Side-chain swaps in a nanobody against a Xanthomonadales GIY-YIG protein

The target is a GIY-YIG domain-containing protein from Xanthomonadales: MKRDLVTATPAADAASQSPEADGAWCLYLIECRNGSYYAGITNRLDARYAAHVAGRGARYTRANPPLRLLGFRRYPDRASASRAEWQIKQLPRKRKLAFLLADSSQ

The starting binder is a nanobody (VHH): EVQLVESGGGLVQPGRSLTLSCAASGFTLSGHLSGWYRQAPGKQRELVAAILDGITYYADSVKGRFTISRDNAKNSIYLQMNSLRPEDTALYYCAAQNLSLWKTYWGQGTQVTVSS

The two are predicted to dock like this:
Amino acid sequence: MKRDLVTATPAADAASQSPEADGAWCLYLIECRNGSYYAGITNRLDARYAAHVAGRGARYTRANPPLRLLGFRRYPDRASASRAEWQIKQLPRKRKLAFLLADSSQ
Amino acid sequence: EVQLVESGGGLVQPGRSLTLSCAASGFTLSGHLSGWYRQAPGKQRELVAAILDGITYYADSVKGRFTISRDNAKNSIYLQMNSLRPEDTALYYCAAQNLSLWKTYWGQGTQVTVSS
């Protein structure tokens, strides 16, 4: 019944790929085919990325399809992920990747 | 099992060079964001350099002295550290993201000590 999504398993069944990430939020960065970067947040990264690939994610990624997922950064809650999304959008392109790898523990 | 193993640390005099290595097993580094952190005693851990394919980042304190690179054949990243200073003394950590597992992996660290 569920659609075949690129990389997707049914998100409702899968605690499987990242049990540590259940309920956690993350910031993610997509490279689009036009070369631009798209930033977003989610608590279900596999399903969210698959939605972008299928043209169901956002207006921007529908118009500029995803080429690849560049990376992610985990946050303990939605509020902290939202602040991080705002922060990464303020950064120059070349600093966005470093932001994803920055240590948020401690 | 995914592992990152750092090597190449040691005691060196100021002005000298070291090359740190980080070998990955259990997944392929190509196409995945990776980099080097350091933590000096009493300080917060800081990102030193990062690499994704042809894109690199360096902290301002190391620009022009340090170079990050990746060797896909050896599934490794490197940090070439030139013109070392006492303030570069720290425990250096390799980190890499595995996009298939949605996880960031860390090495155990390798000590670099710059002292006369």

The site on the target combines a helix bearing the nonpolar L97, A98, L100 and L101 with a strand running through R68, L69, L70, G71, F72 and R74. Target L45 lies on another helix, and loops border the site. Numbering is sequential along each chain and follows no antibody scheme.

All structures and binding effects here are computed, not measured. Each variant is compared with the template, the best design up to that point.

1. What does L101R/W102F do in CDR3? It gives a predicted gain and becomes the template. Binder L101 has a backbone hydrogen bond to target S18, whereas R101 finds no lasting partner. At binder 102, phenylalanine still rests on target L45 and D46 but gives up tryptophan's contact with L69 and its hydrogen bonds to D46 and R74. The pose shifts, and these lost contacts do not explain the gain.

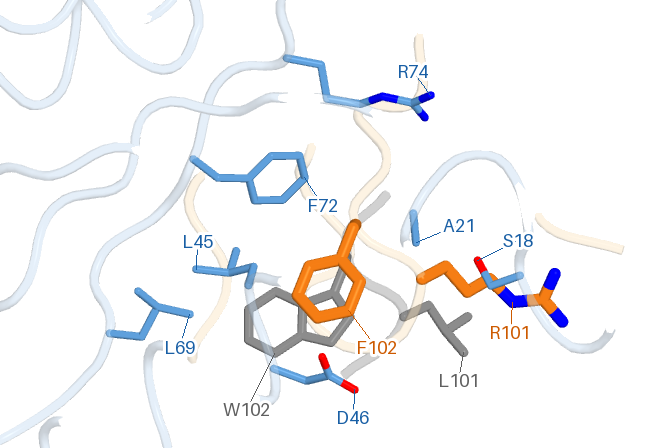
L101R/W102F is shown near target S18, L45, D46, L69 and R74, with old side chains gray, new ones orange and target residues blue. Throughout, dashed lines are the polar contacts of just the one model drawn; the discussion ignores those that don't recur across predictions.

2. How does I55F/N98I fare? Predicted binding is improved, and both swaps are carried forward. In CDR2, I55 touches only target L97, while F55 also reaches K94. In CDR3, I98 loses asparagine's faint contact with target F72. A broad ring may cover the leucine and the lysine's hydrocarbon stem better, although the pose shifts and neither swap is tested alone.

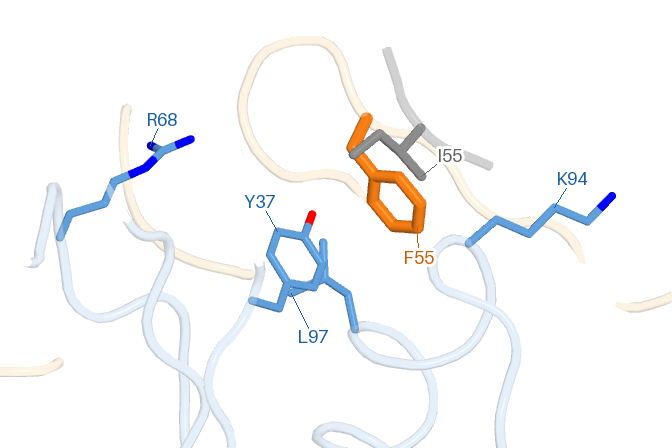
I55F is shown with target R68, K94 and L97.

3. What follows from G31E/Q97F? A large predicted loss. Q97 in CDR3 hydrogen-bonds to the backbone of target F72 and lies against F72 and L101. Phenylalanine keeps that packing and adds target G71, but its ring cannot make the bond, a plausible cause of the loss. E31 in CDR1 has no stable contact, and in the shifted pose binder L52 leaves target L70 and L97.

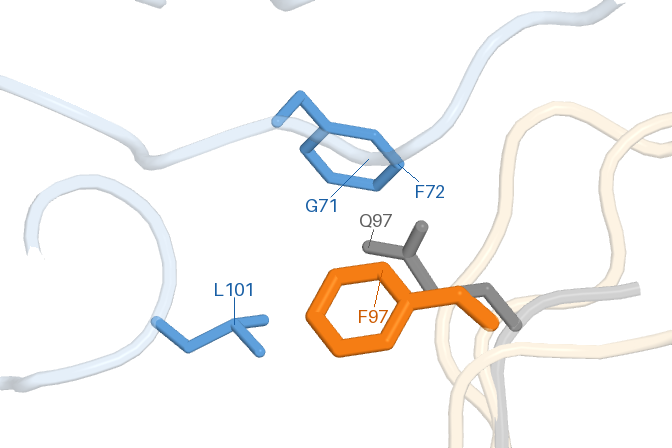
Q97F is shown by target G71, F72 and L101, with the old binder laid onto the new pose.

4. Does R101K/K103T make a difference? Predicted binding is essentially unchanged, so the template stays. Binder 101 goes from grazing target T9 and Q17 to grazing R74, while binder 103 skims target F72 before and both F72 and R74 after. These CDR3 side chains seem too peripheral to matter much.

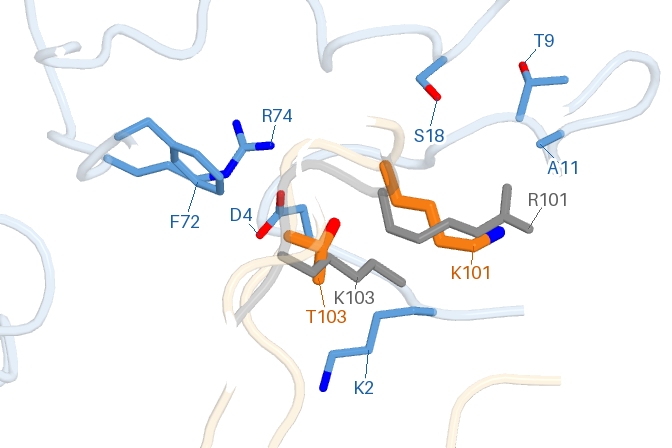
R101K/K103T is shown with target T9, F72 and R74.

5. What is the effect of L52R/S100D? The predicted effect is negative. L52 in CDR2 sits against target L70 and L97. Arginine hydrogen-bonds to the backbone of target L69 and L70, but loses L97 and brings a positive charge close to R68. The salt bridge from binder D53 to target R68 also disappears, so an unfavorable charge arrangement is a likely contributor. D100 in CDR3 loses only a glancing contact with target Q17.

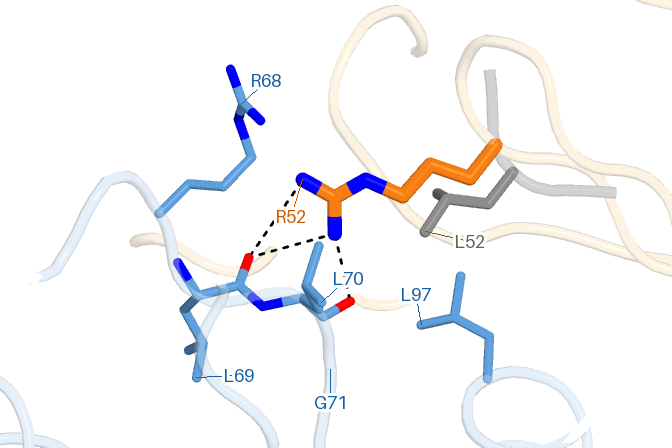
L52R is shown among target R68, L69, L70 and L97.

6. What happens with F55I/F102W, which restores two starting residues? Predicted binding is reduced. Binder I55 keeps target L97 but no longer reaches K94. Binder W102 lies on target P19, L45 and R74, where phenylalanine lies on L45 and D46, and both have a backbone hydrogen bond to R74. Thinner coverage of the helix may be the cost, but this pair cannot separate the swaps.

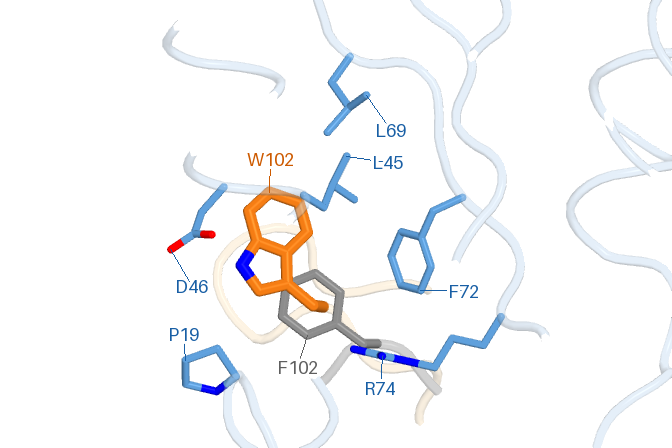
F102W is shown with target P19, L45, D46 and R74.

7. How does H32S/Y58D compare? It brings a predicted gain and is the new template. Neither position 32 in CDR1 nor 58 in CDR2 holds a contact with the target, before or after. The pose shifts and binder L99 picks up target G71, so the benefit may be indirect, perhaps through the way the loops sit.

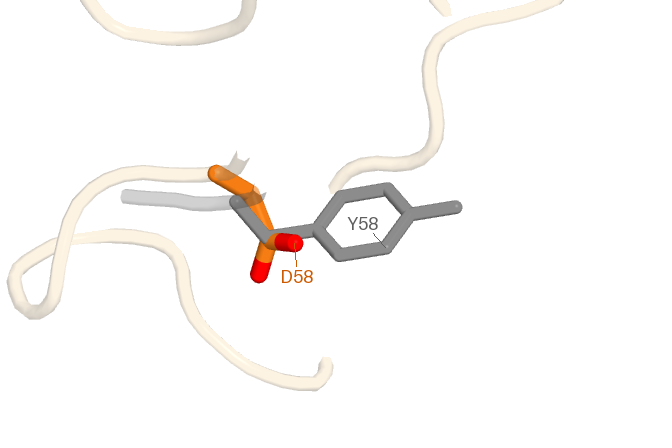
Y58D is shown with no target residue close enough to be drawn.

8. What comes of Q97Y/T104W in CDR3? The predicted effect is strongly negative. In the template, binder Q97 bonds to the backbone of target F72, which binder T104 only brushes. The variant cannot be placed reliably on the target, so its contacts are unknown. Two bulky rings may be hard to fit beside the strand.

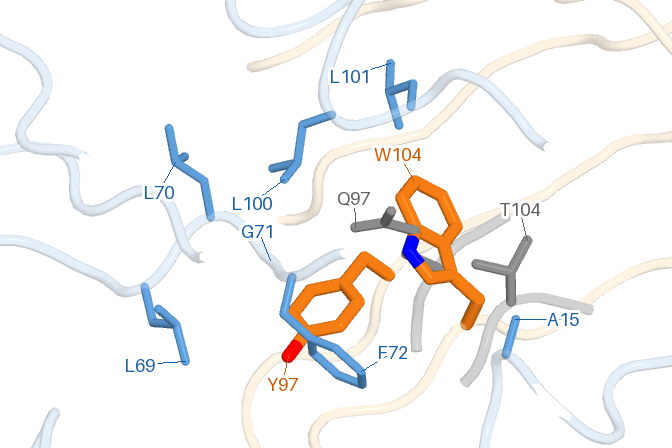
Q97Y/T104W is shown with target G71, F72, L100 and L101.

9. What does F55I/F102W do on the present template? The result is again a predicted loss. Binder 55 loses target K94 as before. Binder F102 by now nestles among target P19, C26, L45, F72 and R74, and tryptophan keeps only P19, L45 and the backbone bond to R74. Both swaps shed packing, so either could be responsible.

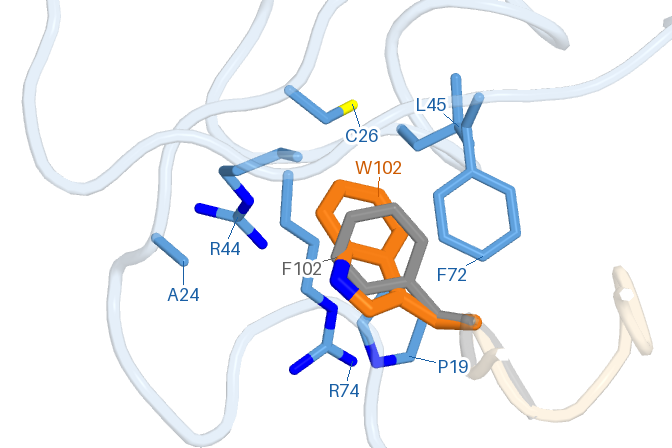
F102W is shown by target P19, C26, L45, F72 and R74, with the old binder laid onto the new pose.

10. And G54N/F102L? The predicted effect is neutral, and the template is kept. Position 54 in CDR2 has no lasting contact with either residue in place. Binder L102 retains the backbone bond to target R74 but packs only against L45. The contacts do not explain why shedding so much packing costs so little.

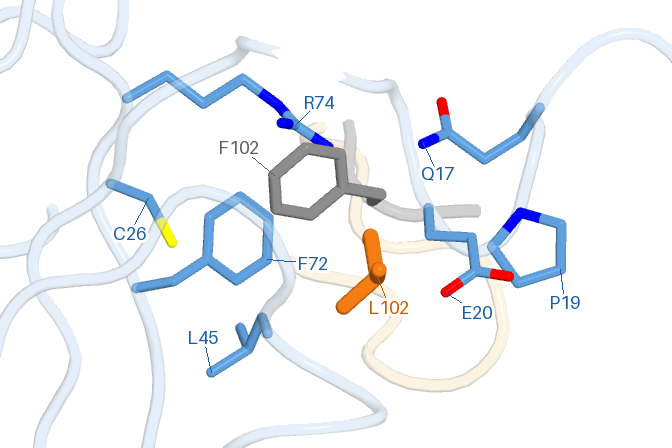
F102L is shown with target P19, C26, L45, F72 and R74.

11. Where does G35A/D53A lead? Predicted binding is sharply reduced. Alanine at 53 in CDR2 removes the salt bridge to target R68, and A35 in CDR1 loses glycine's marginal contact with target L101. As the pose shifts, binder L33, F55 and Q97 lose target L100, K94 and L101, respectively. The missing charge pair probably matters, though the added methyl at 35 could also disturb the fit.

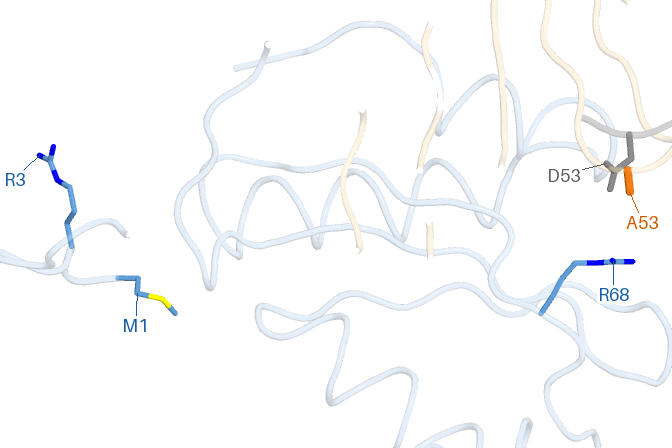
D53A is shown with target M1, R3 and R68.

12. How does F102W/T104L turn out? Predicted binding is about the same, and neither swap is kept. Binder W102 trades target P19, C26 and R74 packing for D46 and L69, while keeping L45, F72 and the backbone bond. Binder 104 moves its light touch from target F72 to L101. Tryptophan thus seems tolerable, which points to F55I in variants 6 and 9, unless T104L compensates here.

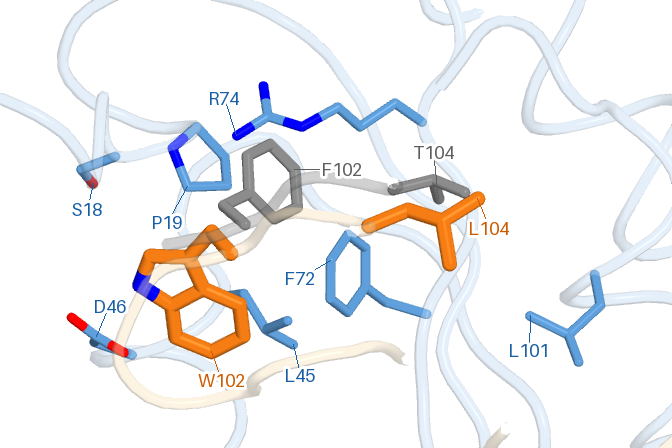
F102W/T104L is shown with target L45, D46, F72, R74 and L101.

13. What about L33F/D53W? It produces a large predicted loss. L33 in CDR1 meets target L97, L100 and L101, whereas phenylalanine meets only L101. Binder W53 lies against target R68 and L70 but cannot replace the salt bridge. The nanobody adopts a different pose, suggesting that one or both rings suit the original arrangement poorly.

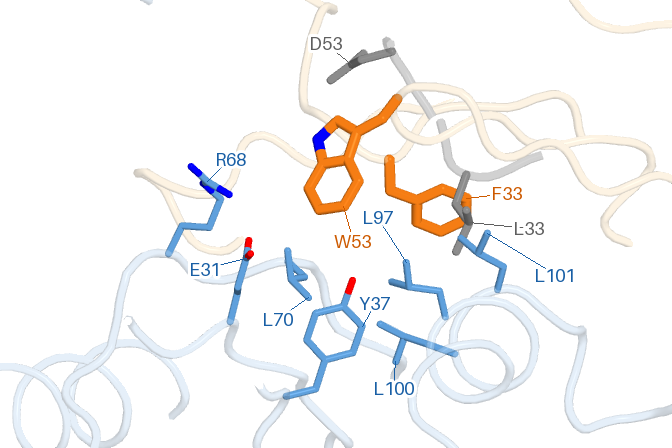
L33F/D53W is shown with target R68, L70, L97, L100 and L101.

14. What does S34W/Y57W change? Predicted binding is reduced. Position 34 in CDR1 still only grazes target L101, and 57 in CDR2 still rests on target A98, so the extra bulk adds no partner. Binder F102 exchanges target C26 and F72 for D46 and L69, and binder L99 exchanges target G71 for L70. This CDR3 rearrangement may contribute, but the cause is unclear.

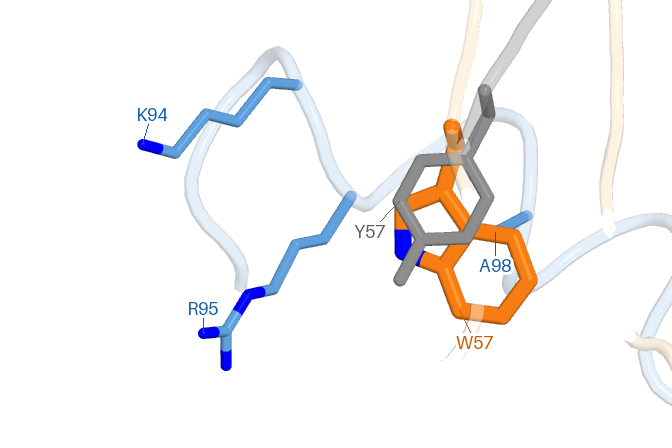
Y57W is shown beside target K94, R95 and A98.

15. How does CDR3 take Q97L/R101L? The predicted loss is large. Binder L97 touches target G71 and F72, but lacks glutamine's backbone hydrogen bond and its contact with target L101. Binder 101 stays marginal, skimming target S18 in place of P19. As in variant 3, nonpolar packing appears to be a poor substitute for the amide.

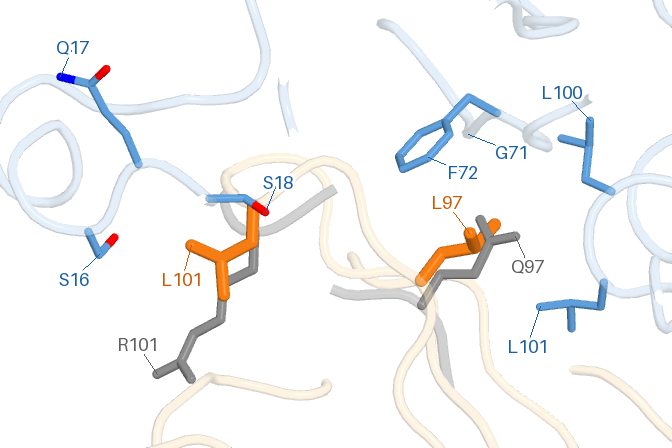
Q97L/R101L is shown with target S18, G71, F72 and L101.

16. What results from F55I/Q97N? Predicted binding is greatly reduced. Binder N97 keeps the hydrogen bond to target F72 but, one carbon shorter, misses target L101. Binder L47 also loses that leucine, and binder I55 loses target K94. The drop exceeds those of the earlier F55I variants, suggesting that glutamine's reach matters as well as its amide.

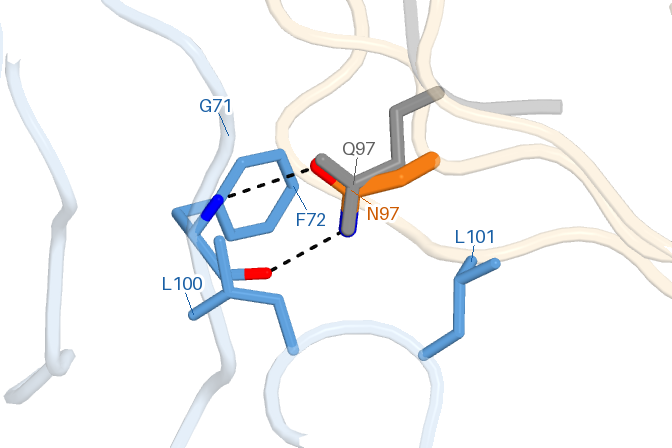
Q97N is shown with target G71, F72, L100 and L101.

17. What does S34R/F102H bring? A predicted loss. Binder R34, like serine, has only a faint contact with target L101. Binder H102 keeps the backbone bond to target R74 and adds a hydrogen bond to D46, but its packing shrinks to L45. A polar ring may suit this largely nonpolar patch less well, although the new charge at 34 could also be responsible.

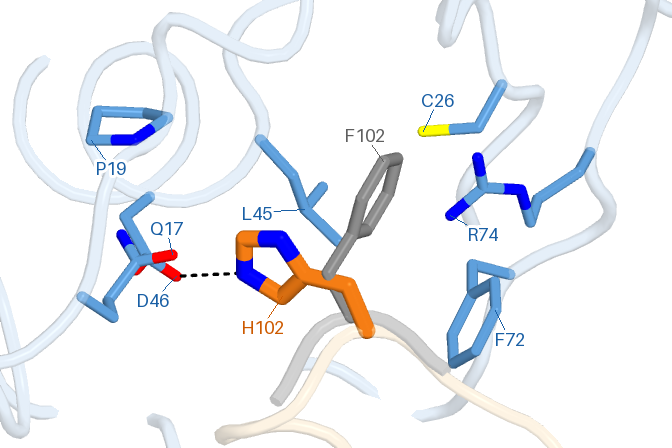
F102H is shown with target C26, L45, D46, F72 and R74.

18. How does S100G/F102L fare? Its predicted effect is negative. Binder 100 has no stable contact either way, and binder L102 keeps just target L45 and the backbone bond to R74. Since F102L is also part of the neutral variant 10, the partner swap probably makes the difference, perhaps because glycine loosens CDR3.

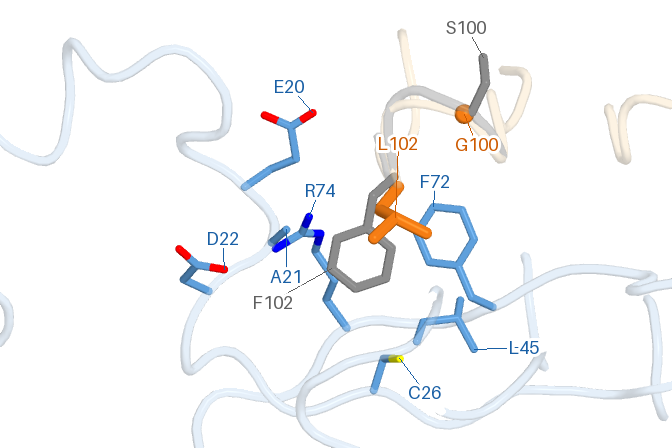
S100G/F102L is shown with target C26, L45, F72 and R74.

The best design is variant 7, which carries H32S/I55F/Y58D/N98I/L101R/W102F and shows a large predicted gain over the start, with a confidently modelled interface: EVQLVESGGGLVQPGRSLTLSCAASGFTLSGSLSGWYRQAPGKQRELVAAILDGFTYDADSVKGRFTISRDNAKNSIYLQMNSLRPEDTALYYCAAQILSRFKTYWGQGTQVTVSS

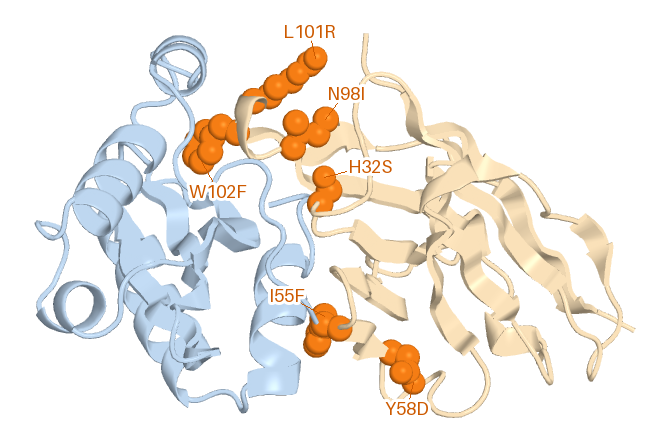
The whole final complex is shown with the target pale blue, the binder pale orange and the side chains that differ from the start as orange spheres.

Against the target helix, the predictions favor a nonpolar face. Binder L33, L47 and L52 cover target L97, A98, L100 and L101 between them, binder F55 spans target K94 and L97, and binder Y57 rests on target A98. Binder Y37 adds a hydrogen bond to the backbone of target L101, and binder D60 pairs with target R95.

Along the strand, they favor aspartate at binder 53 opposite target R68, leucine at binder 99 over target L69, G71 and F72, and glutamine at binder 97, which both bonds to the backbone of target F72 and reaches L101. Binder 102 suits a hydrophobic side chain on target L45, with its backbone bonded to R74. Phenylalanine serves well there, and tryptophan or leucine is tolerated in some pairings.

Because the swaps come in pairs, the cautions are inferences. The predictions argue most strongly against replacing binder Q97 or D53. They also disfavor variants with a positive charge at binder 52, isoleucine in place of the ring at 55, extra bulk at 33 to 35, or glycine at 100.